Interviewer: The target is a bacterial DUF1488 family protein: MRSRLTREEHTVRFSHLWSAIATRHSDTIDCKFLVNGRGVVVALAHPAFGEFRERAGRPLTDQETAALAAAYLREYLESDREISGATLAVGREEVLRLAGSLGFLR

The starting minibinder is: SEAEFRRQKRELREIHSELEREAKRLQRIAKRKGKKESQRILAYLEKRIREYRELKRNLGKYPANAFLIEFLFNQGEWAFEFLALVEAAL

Co-folded model of the target and the binder:
Amino acid sequence: MRSRLTREEHTVRFSHLWSAIATRHSDTIDCKFLVNGRGVVVALAHPAFGEFRERAGRPLTDQETAALAAAYLREYLESDREISGATLAVGREEVLRLAGSLGFLR
Amino acid sequence: SEAEFRRQKRELREIHSELEREAKRLQRIAKRKGKKESQRILAYLEKRIREYRELKRNLGKYPANAFLIEFLFNQGEWAFEFLALVEAAL
Repeated sequence: MRSRLTREEHTVRFSHLWSAIATRHSDTIDCKFLVNGRGVVVALAHPAFGEFRERAGRPLTDQETAALAAAYLREYLESDREISGATLAVGREEVLRLAGSLGFLR
Repeated sequence: SEAEFRRQKRELREIHSELEREAKRLQRIAKRKGKKESQRILAYLEKRIREYRELKRNLGKYPANAFLIEFLFNQGEWAFEFLALVEAAL
């Protein structure tokens, strides 16, 4: 993935995902990436997954979940916003917007 | 182009078929060894096999989105690397 403003190329690699309830006391699905070798977690609001299931008639797959998180991370890096912490929180509406943008809700 | 995206989707299906076969091969090796540590590897491989199958089932329904296609190719490449590490650990 590449920053649009700095033209820096970021090496982004998906690592794994998990539910964060037990680890962070957060109702999220966390997706860990390595950005230039440093860990960054994209935390997807868990309520979005229930709403997706209602709208699409199926659950999101792990691959789709990882793709959603990666799409958010790309937008974040392209905006040249500073990664001020290890975790980027993504709300329910934004997760569903990304699902629509990637074509999962059609 | 539409034709180009169709070729890319066919290639992705082939890649994930290869990944499924490799993961199943490693699963059989891990089962034969029967070690306690191999149980974590078996669980991991079972999850990966399920993911590869699901991706193939859904691939035809995905839109021709360049970001999604590139992401899936990258994930496939990294998955082969990781399966090689799993084999070395068996």

Designer: All structures and binding changes here are computed from predicted interfaces, not measured.

Interviewer: What happens with p.Phe71Leu, in the binder's third helix?

Designer: The starting design has no reliable placement on the target, so Phe71 has no assignable partners. Predicted affinity stays about level, and the start remains our baseline, the best design so far. The leucine candidate is also unplaced, so this says little about fit.

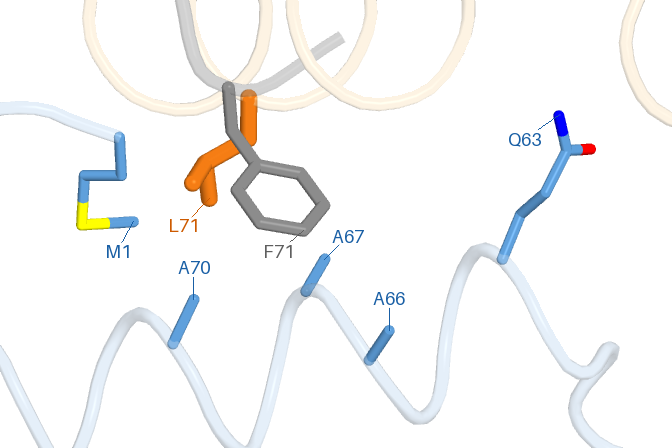
The p.Phe71Leu site, with the old side chain gray, the new one orange, and target residues including Ala66, Ala67 and Ala70 blue. The close-ups each come from a single predicted structure, whose polar contacts are dashed; the text follows the consensus of the predictions, so the two can differ.

Interviewer: And a charge there, p.Phe71Arg?

Designer: That candidate underperforms in silico and is dropped. Its placement is uncertain too, so contacts cannot explain the loss.

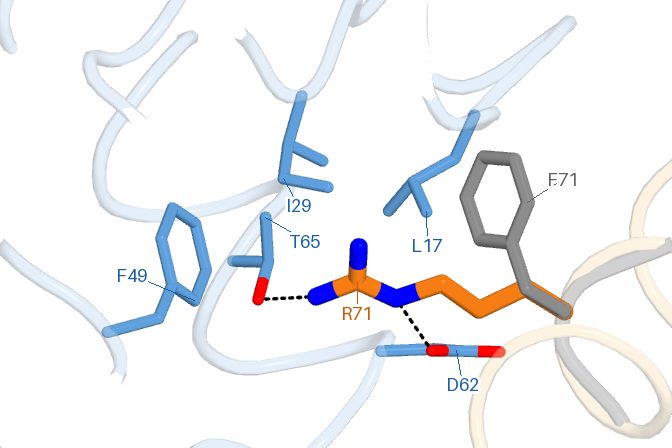
The p.Phe71Arg site, binders superimposed, with target Leu17, Ile29, Phe49, Asp62 and Thr65.

Interviewer: What about p.Phe67Val, a helical turn earlier?

Designer: Phe67 likewise has no defined partners. Predicted affinity falls, so phenylalanine stays. There is still no dependable complex to inspect, though valine's smaller surface and weaker preference for helices could matter.

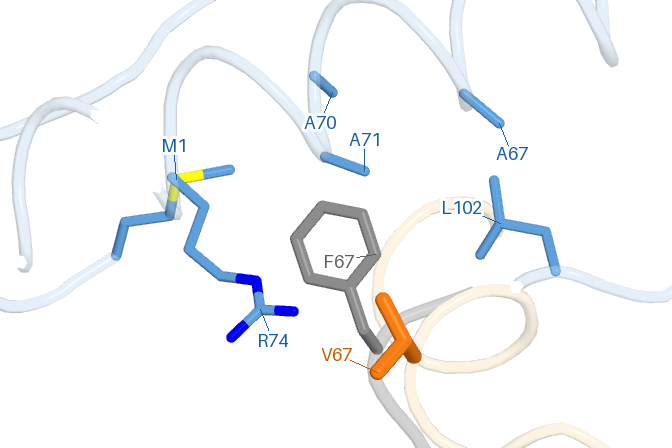
The p.Phe67Val site with target Ala70, Ala71, Arg74 and Leu102.

Interviewer: In the binder's second helix, what does p.Tyr52Met do?

Designer: Tyr52's contacts are unknown as well. The candidate comes out ahead in the prediction and becomes the baseline. The binder now takes a defined position, although Met52 makes no consistent target contact. A slimmer, flexible, nonpolar side chain may help its helices fit together.

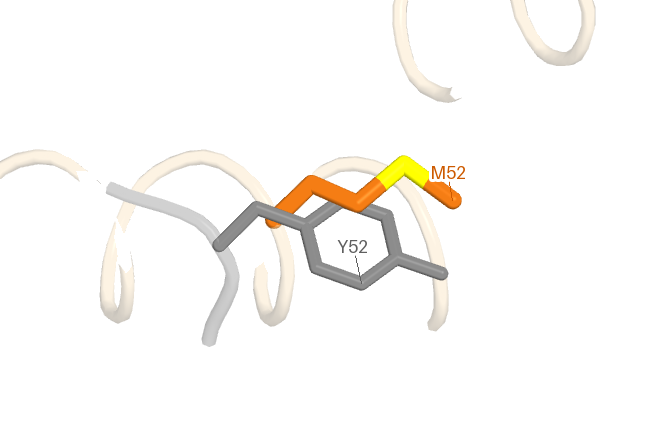
The p.Tyr52Met site, with no target residue near enough to draw.

Interviewer: How about p.Tyr62Leu?

Designer: Binder Tyr62, in the loop between the second and third helices, rests against target Glu64. With leucine, predicted affinity rises, and the substitution is carried forward. The binder repositions, leaving Leu62 without a regular partner. Perhaps removing the bulky ring permits a better overall seating.

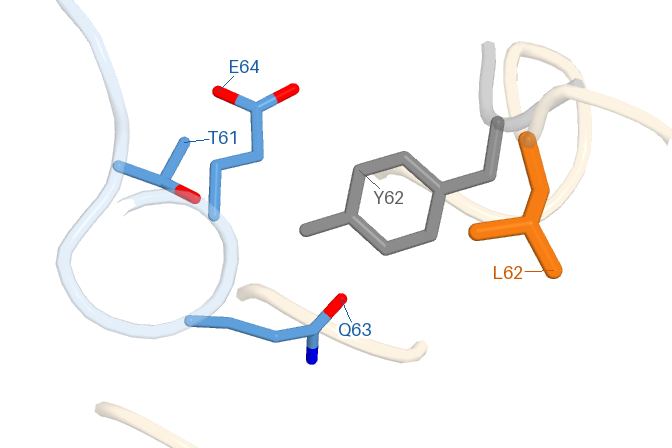
The p.Tyr62Leu site with target Thr61, Gln63 and Glu64.

Interviewer: What comes of p.Phe80Arg, in the third helix?

Designer: Phe80 lies off the interface. The candidate roughly ties the baseline in silico and is not kept. Arg80 also stays clear of the target, while the binder shifts and its Lys47 loses a salt bridge to target Asp62. That bridge seems dispensable here.

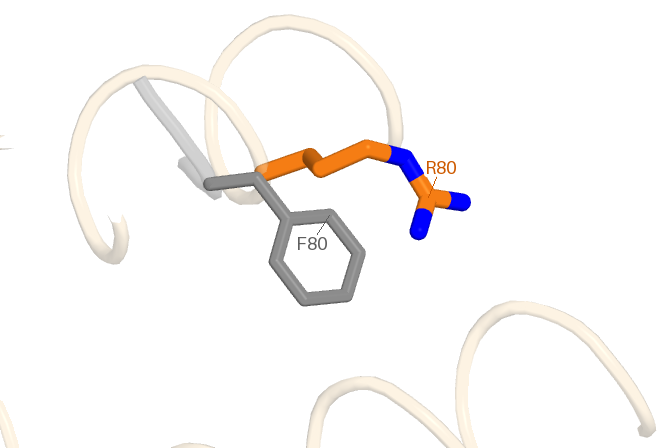
The p.Phe80Arg site, with no target residue within drawing range.

Interviewer: And its neighbor, with p.Glu81Asp?

Designer: Glu81 has no lasting target contact in this baseline. Predicted affinity is essentially unchanged, so glutamate stays. Aspartate carries the same charge on a shorter arm and finds no partner either.

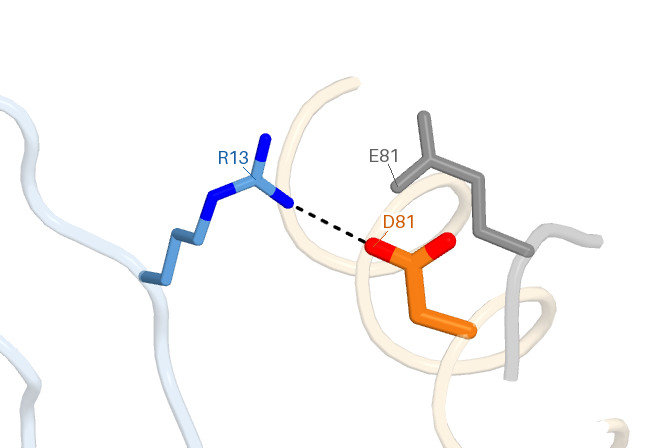
The p.Glu81Asp site with target Arg13.

Interviewer: What about the pair p.Met52Asn/p.Ala79Phe?

Designer: Neither Met52 nor third-helix Ala79 consistently touches the target. The pair underperforms badly in silico and is discarded. The binder loses its defined placement. Polar asparagine might weaken packing between helices, or phenylalanine might crowd them, but their effects cannot be separated.

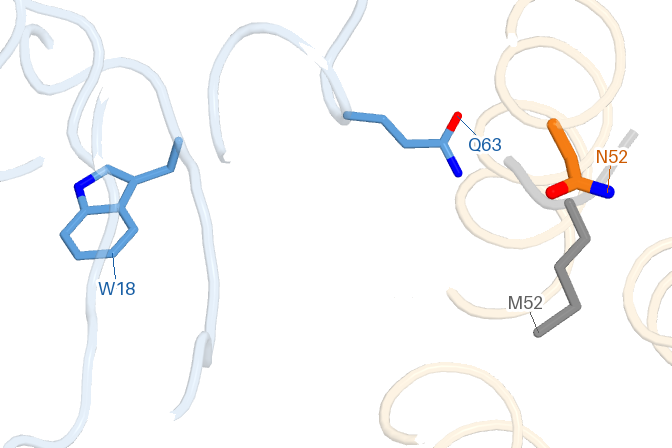
The p.Met52Asn site with target Trp18 and Gln63.

Interviewer: How does p.Phe71Tyr fare?

Designer: Binder Phe71 now nestles against target Phe14, Ala66, Ala67 and Ala70. Predicted affinity falls steeply, and phenylalanine is retained. No reliable complex emerges with tyrosine. Its added hydroxyl would probably have to shed water among nonpolar side chains that offer no hydrogen bond in return.

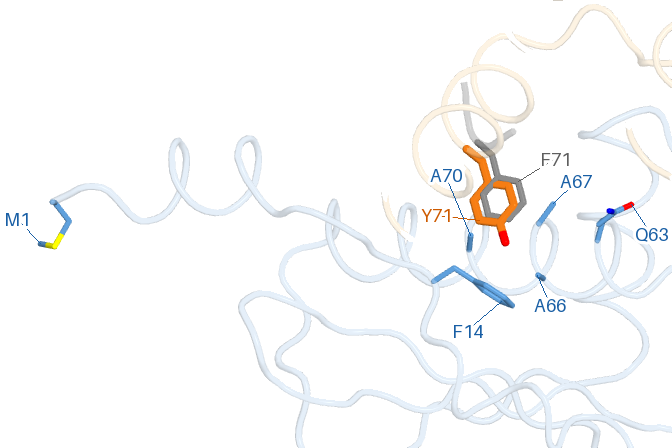
The p.Phe71Tyr site with target Phe14, Ala66, Ala67 and Ala70.

Interviewer: And p.Phe71Arg on the present baseline?

Designer: It replaces the same ring against target Phe14 and those alanines. The candidate comes out far behind in the prediction and is set aside. It cannot be placed reliably, plausibly because burying a charge on this patch is costly. Only nonpolar leucine avoids a loss here, and that comparison involves the unplaced start.

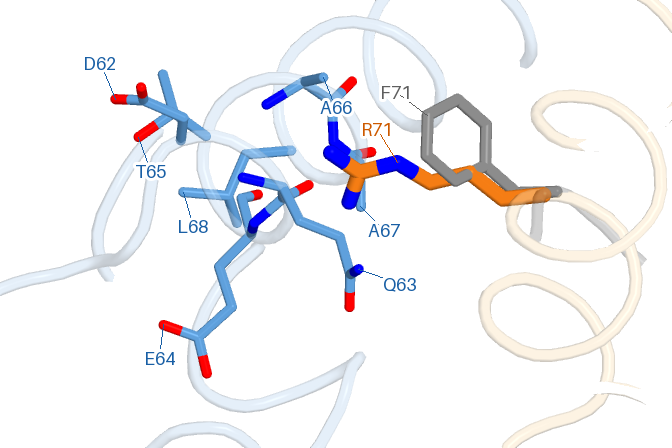
The p.Phe71Arg site, binders superimposed, with target Asp62 through Leu68.

Interviewer: What does p.Phe67Val do in this setting?

Designer: Binder Phe67 lies across target Ala70, Ala71 and Arg74. Predicted affinity falls sharply, so the baseline stands. The complex becomes uncertain. Alanines leave a shallow surface that a broad ring can cover, and valine is probably too short to do so.

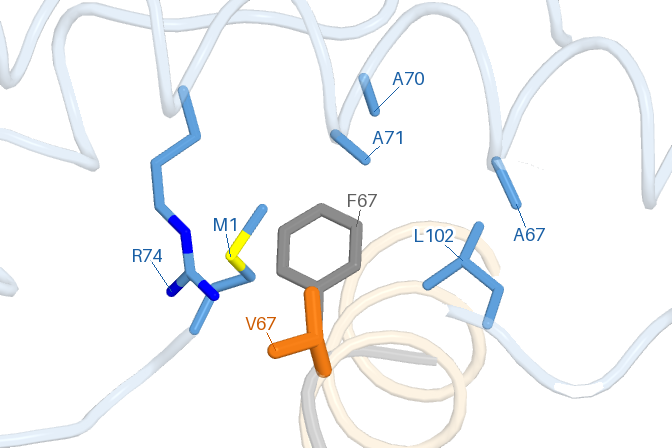
The p.Phe67Val site, binders superimposed, with target Ala70, Ala71, Arg74 and Leu102.

Interviewer: What about p.Ile41Lys, in the second helix?

Designer: Ile41 has no regular target partner. This candidate outperforms the baseline by a wide margin in silico and replaces it. Lys41 stays off the target too, but the binder reseats. Its Arg48 now meets target Asp62 and Gln63, and its Glu51 meets target Thr61. Meanwhile binder Pro63 leaves target Phe104, and binder Asn65 gives up target Leu102 and a hydrogen bond to the Ser101 backbone. The benefit appears indirect, and the contacts don't reveal how lysine causes it.

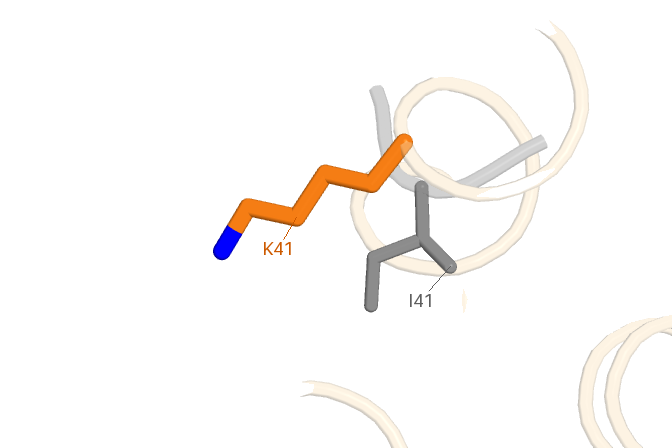
The p.Ile41Lys site, binders superimposed, with no target residue close enough to show.

Interviewer: How does p.Met52Ser turn out?

Designer: In the new seating, binder Met52 leans on target Gln63. Serine comes out far behind in the prediction and is not adopted. No dependable placement remains, suggesting that a small polar residue cannot supply methionine's packing.

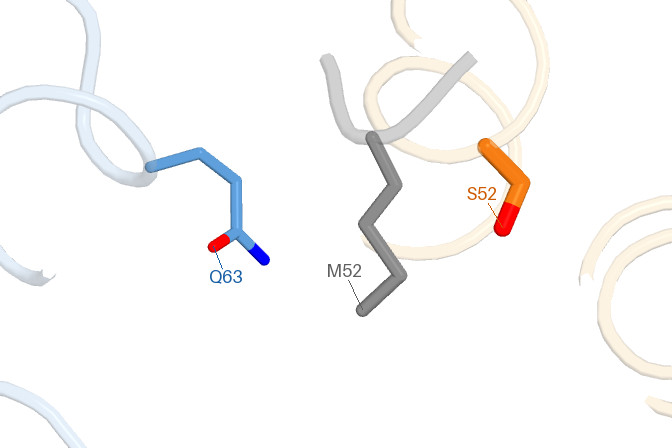
The p.Met52Ser site, binders superimposed, with target Gln63.

Interviewer: And p.Arg57Gly, further along that helix?

Designer: Arg57 makes no persistent contact with the target. Predicted affinity falls heavily, so arginine stays. Gly57 has no partner either, but the binder moves, separating its Arg48, Glu51 and Leu55 from target Gln63, Asp62 and Phe104, respectively. Glycine's flexibility likely loosens the helix that presents them.

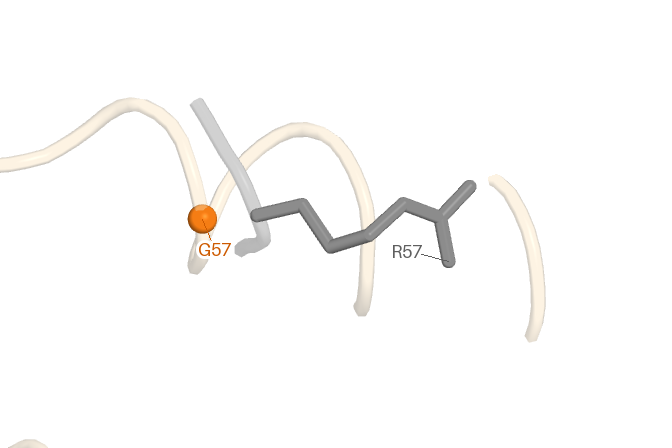
The p.Arg57Gly site, with no target residue near enough to appear.

Interviewer: What does reversing a charge with p.Arg48Glu do?

Designer: Binder Arg48, in the second helix, lies against target Asp62 and Gln63. The prediction is about even, and the baseline holds. Glu48 hydrogen-bonds to Gln63 but brings a negative charge near Asp62, while binder Leu68 picks up target Phe104. The gains and the repulsion may cancel.

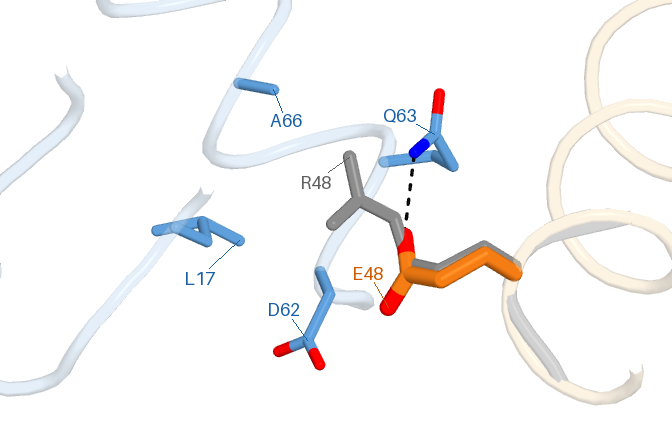
The p.Arg48Glu site with target Leu17, Asp62, Gln63 and Ala66.

Interviewer: And glutamate a turn along, p.Met52Glu?

Designer: Met52 still rests on target Gln63. The candidate underperforms severely in silico and is dropped. Glu52 only grazes Gln63, and the binder shifts. Its Glu54, Asn65 and Leu68 gain target Thr61, Ser101 and Phe104, respectively, but its Arg48 loses target Asp62 and Gln63, and its Glu51 loses Thr61. Taken with tyrosine and serine, this suggests position 52 favors a medium-sized, nonpolar side chain.

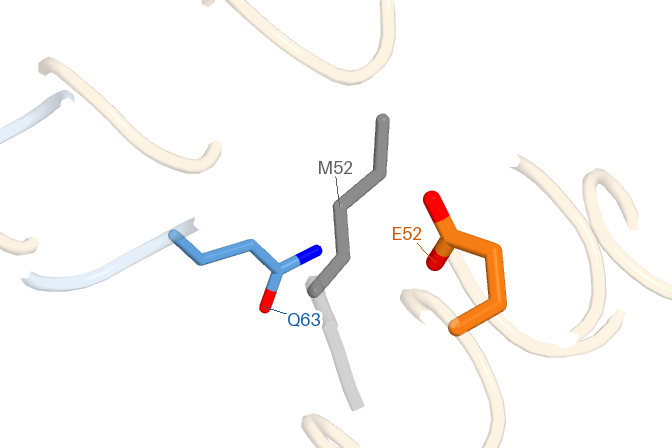
The p.Met52Glu site, binders superimposed, with target Gln63.

Interviewer: What about p.Gln75Phe, in the third helix?

Designer: Binder Gln75 touches target Phe14 and Gln63, and hydrogen-bonds to the latter. Predicted affinity falls a long way, so glutamine is kept. The candidate has no trustworthy placement. A ring cannot make that hydrogen bond and may also be too bulky.

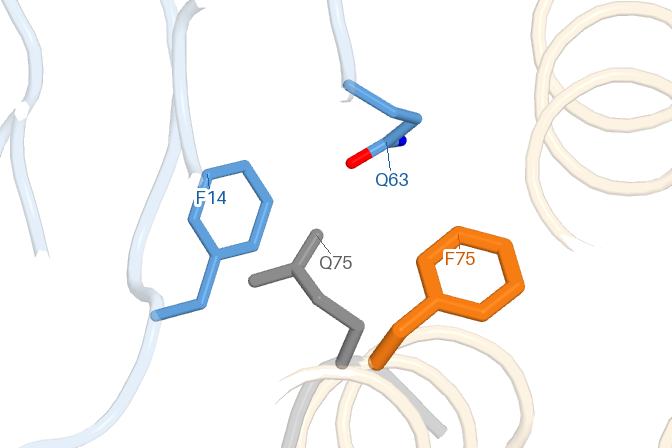
The p.Gln75Phe site with target Phe14 and Gln63.

Interviewer: How does p.Arg48Gln/p.Lys56Leu compare?

Designer: Binder Arg48 contacts target Asp62 and Gln63, while Lys56, in the same helix, has no stable target partner. The pair comes out ahead in the prediction and becomes the baseline. Gln48 hydrogen-bonds to Asp62 and Gln63, and Leu56 stays off the interface. Binder Leu68 gains target Phe104, while binder Phe71, Gln75 and Trp78 lose packing against target Phe14, Gln63 and His16, respectively. A neutral amide may offer hydrogen bonding without glutamate's repulsion, but Leu56 could also steady the helix, so neither earns the credit alone.

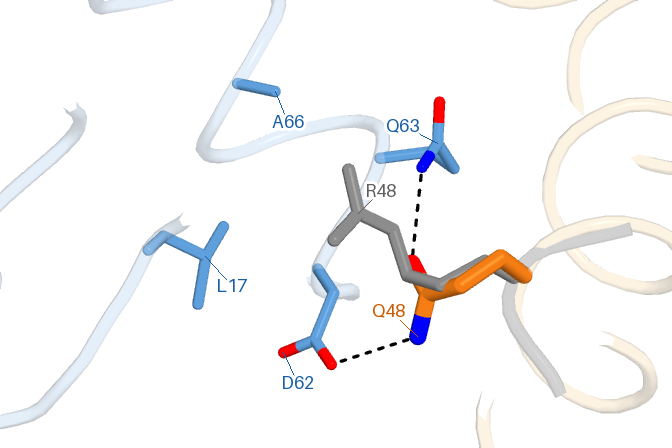
The p.Arg48Gln site with target Leu17, Asp62, Gln63 and Ala66.

Interviewer: What happens with p.Glu81Ala?

Designer: Binder Glu81 now forms a salt bridge with target Arg13. Predicted affinity holds about steady, and the substitution is not taken up. Ala81 loses the bridge with no replacement. The charge pair probably adds little, as is common where water competes for both partners.

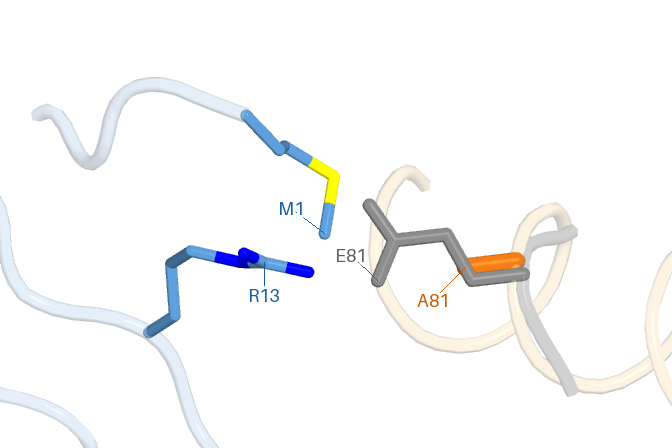
The p.Glu81Ala site with target Met1 and Arg13.

Interviewer: Which design is best overall?

Designer: The one carrying p.Ile41Lys/p.Arg48Gln/p.Tyr52Met/p.Lys56Leu/p.Tyr62Leu. It far outperforms the start in silico and has a confidently predicted interface. Its sequence is: SEAEFRRQKRELREIHSELEREAKRLQRIAKRKGKKESQRKLAYLEKQIREMRELLRNLGKLPANAFLIEFLFNQGEWAFEFLALVEAAL

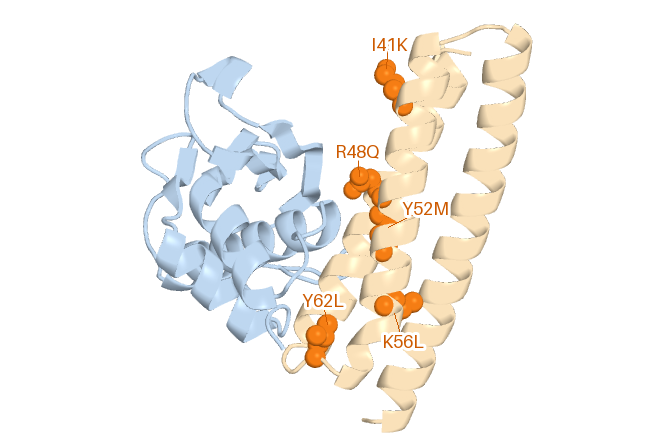
The whole final complex, target pale blue and binder pale orange, with side chains that differ from the start as orange spheres.

Interviewer: So what does this target want from a binder?

Designer: The predictions favor nonpolar rings over the target's alanine-rich helix. Binder Phe67 covers target Ala70, Ala71, Arg74 and Leu102, and binder Phe71 covers target Ala66, Ala67 and Ala70. Nearby, binder Trp78 lies on target Phe14 and hydrogen-bonds to the Ser15 backbone. Binder Leu55 and Leu68 meet target Phe104, and binder loop residues 62 to 64 rest along target Leu102 and Gly103.

They also favor hydrogen-bonding partners around target Asp62 and Gln63. Binder Gln48 bonds to both, binder Glu51 reaches their backbone, and binder Gln75 bonds to Gln63, with flexible, nonpolar Met52 packed against that same target residue. Binder Lys47, Glu70 and Glu81 form salt bridges with target Asp62, Arg74 and Arg13, respectively, though the Lys47 and Glu81 bridges look expendable and Glu70's is untested.

Away from the interface, the predictions favor lysine over isoleucine at binder position 41 and argue against glycine at 57. Within it, they favor avoiding a short side chain like valine at 67, a hydroxyl or positive charge at 71, a small polar or acidic residue at 52, and a ring in place of the amide at 75.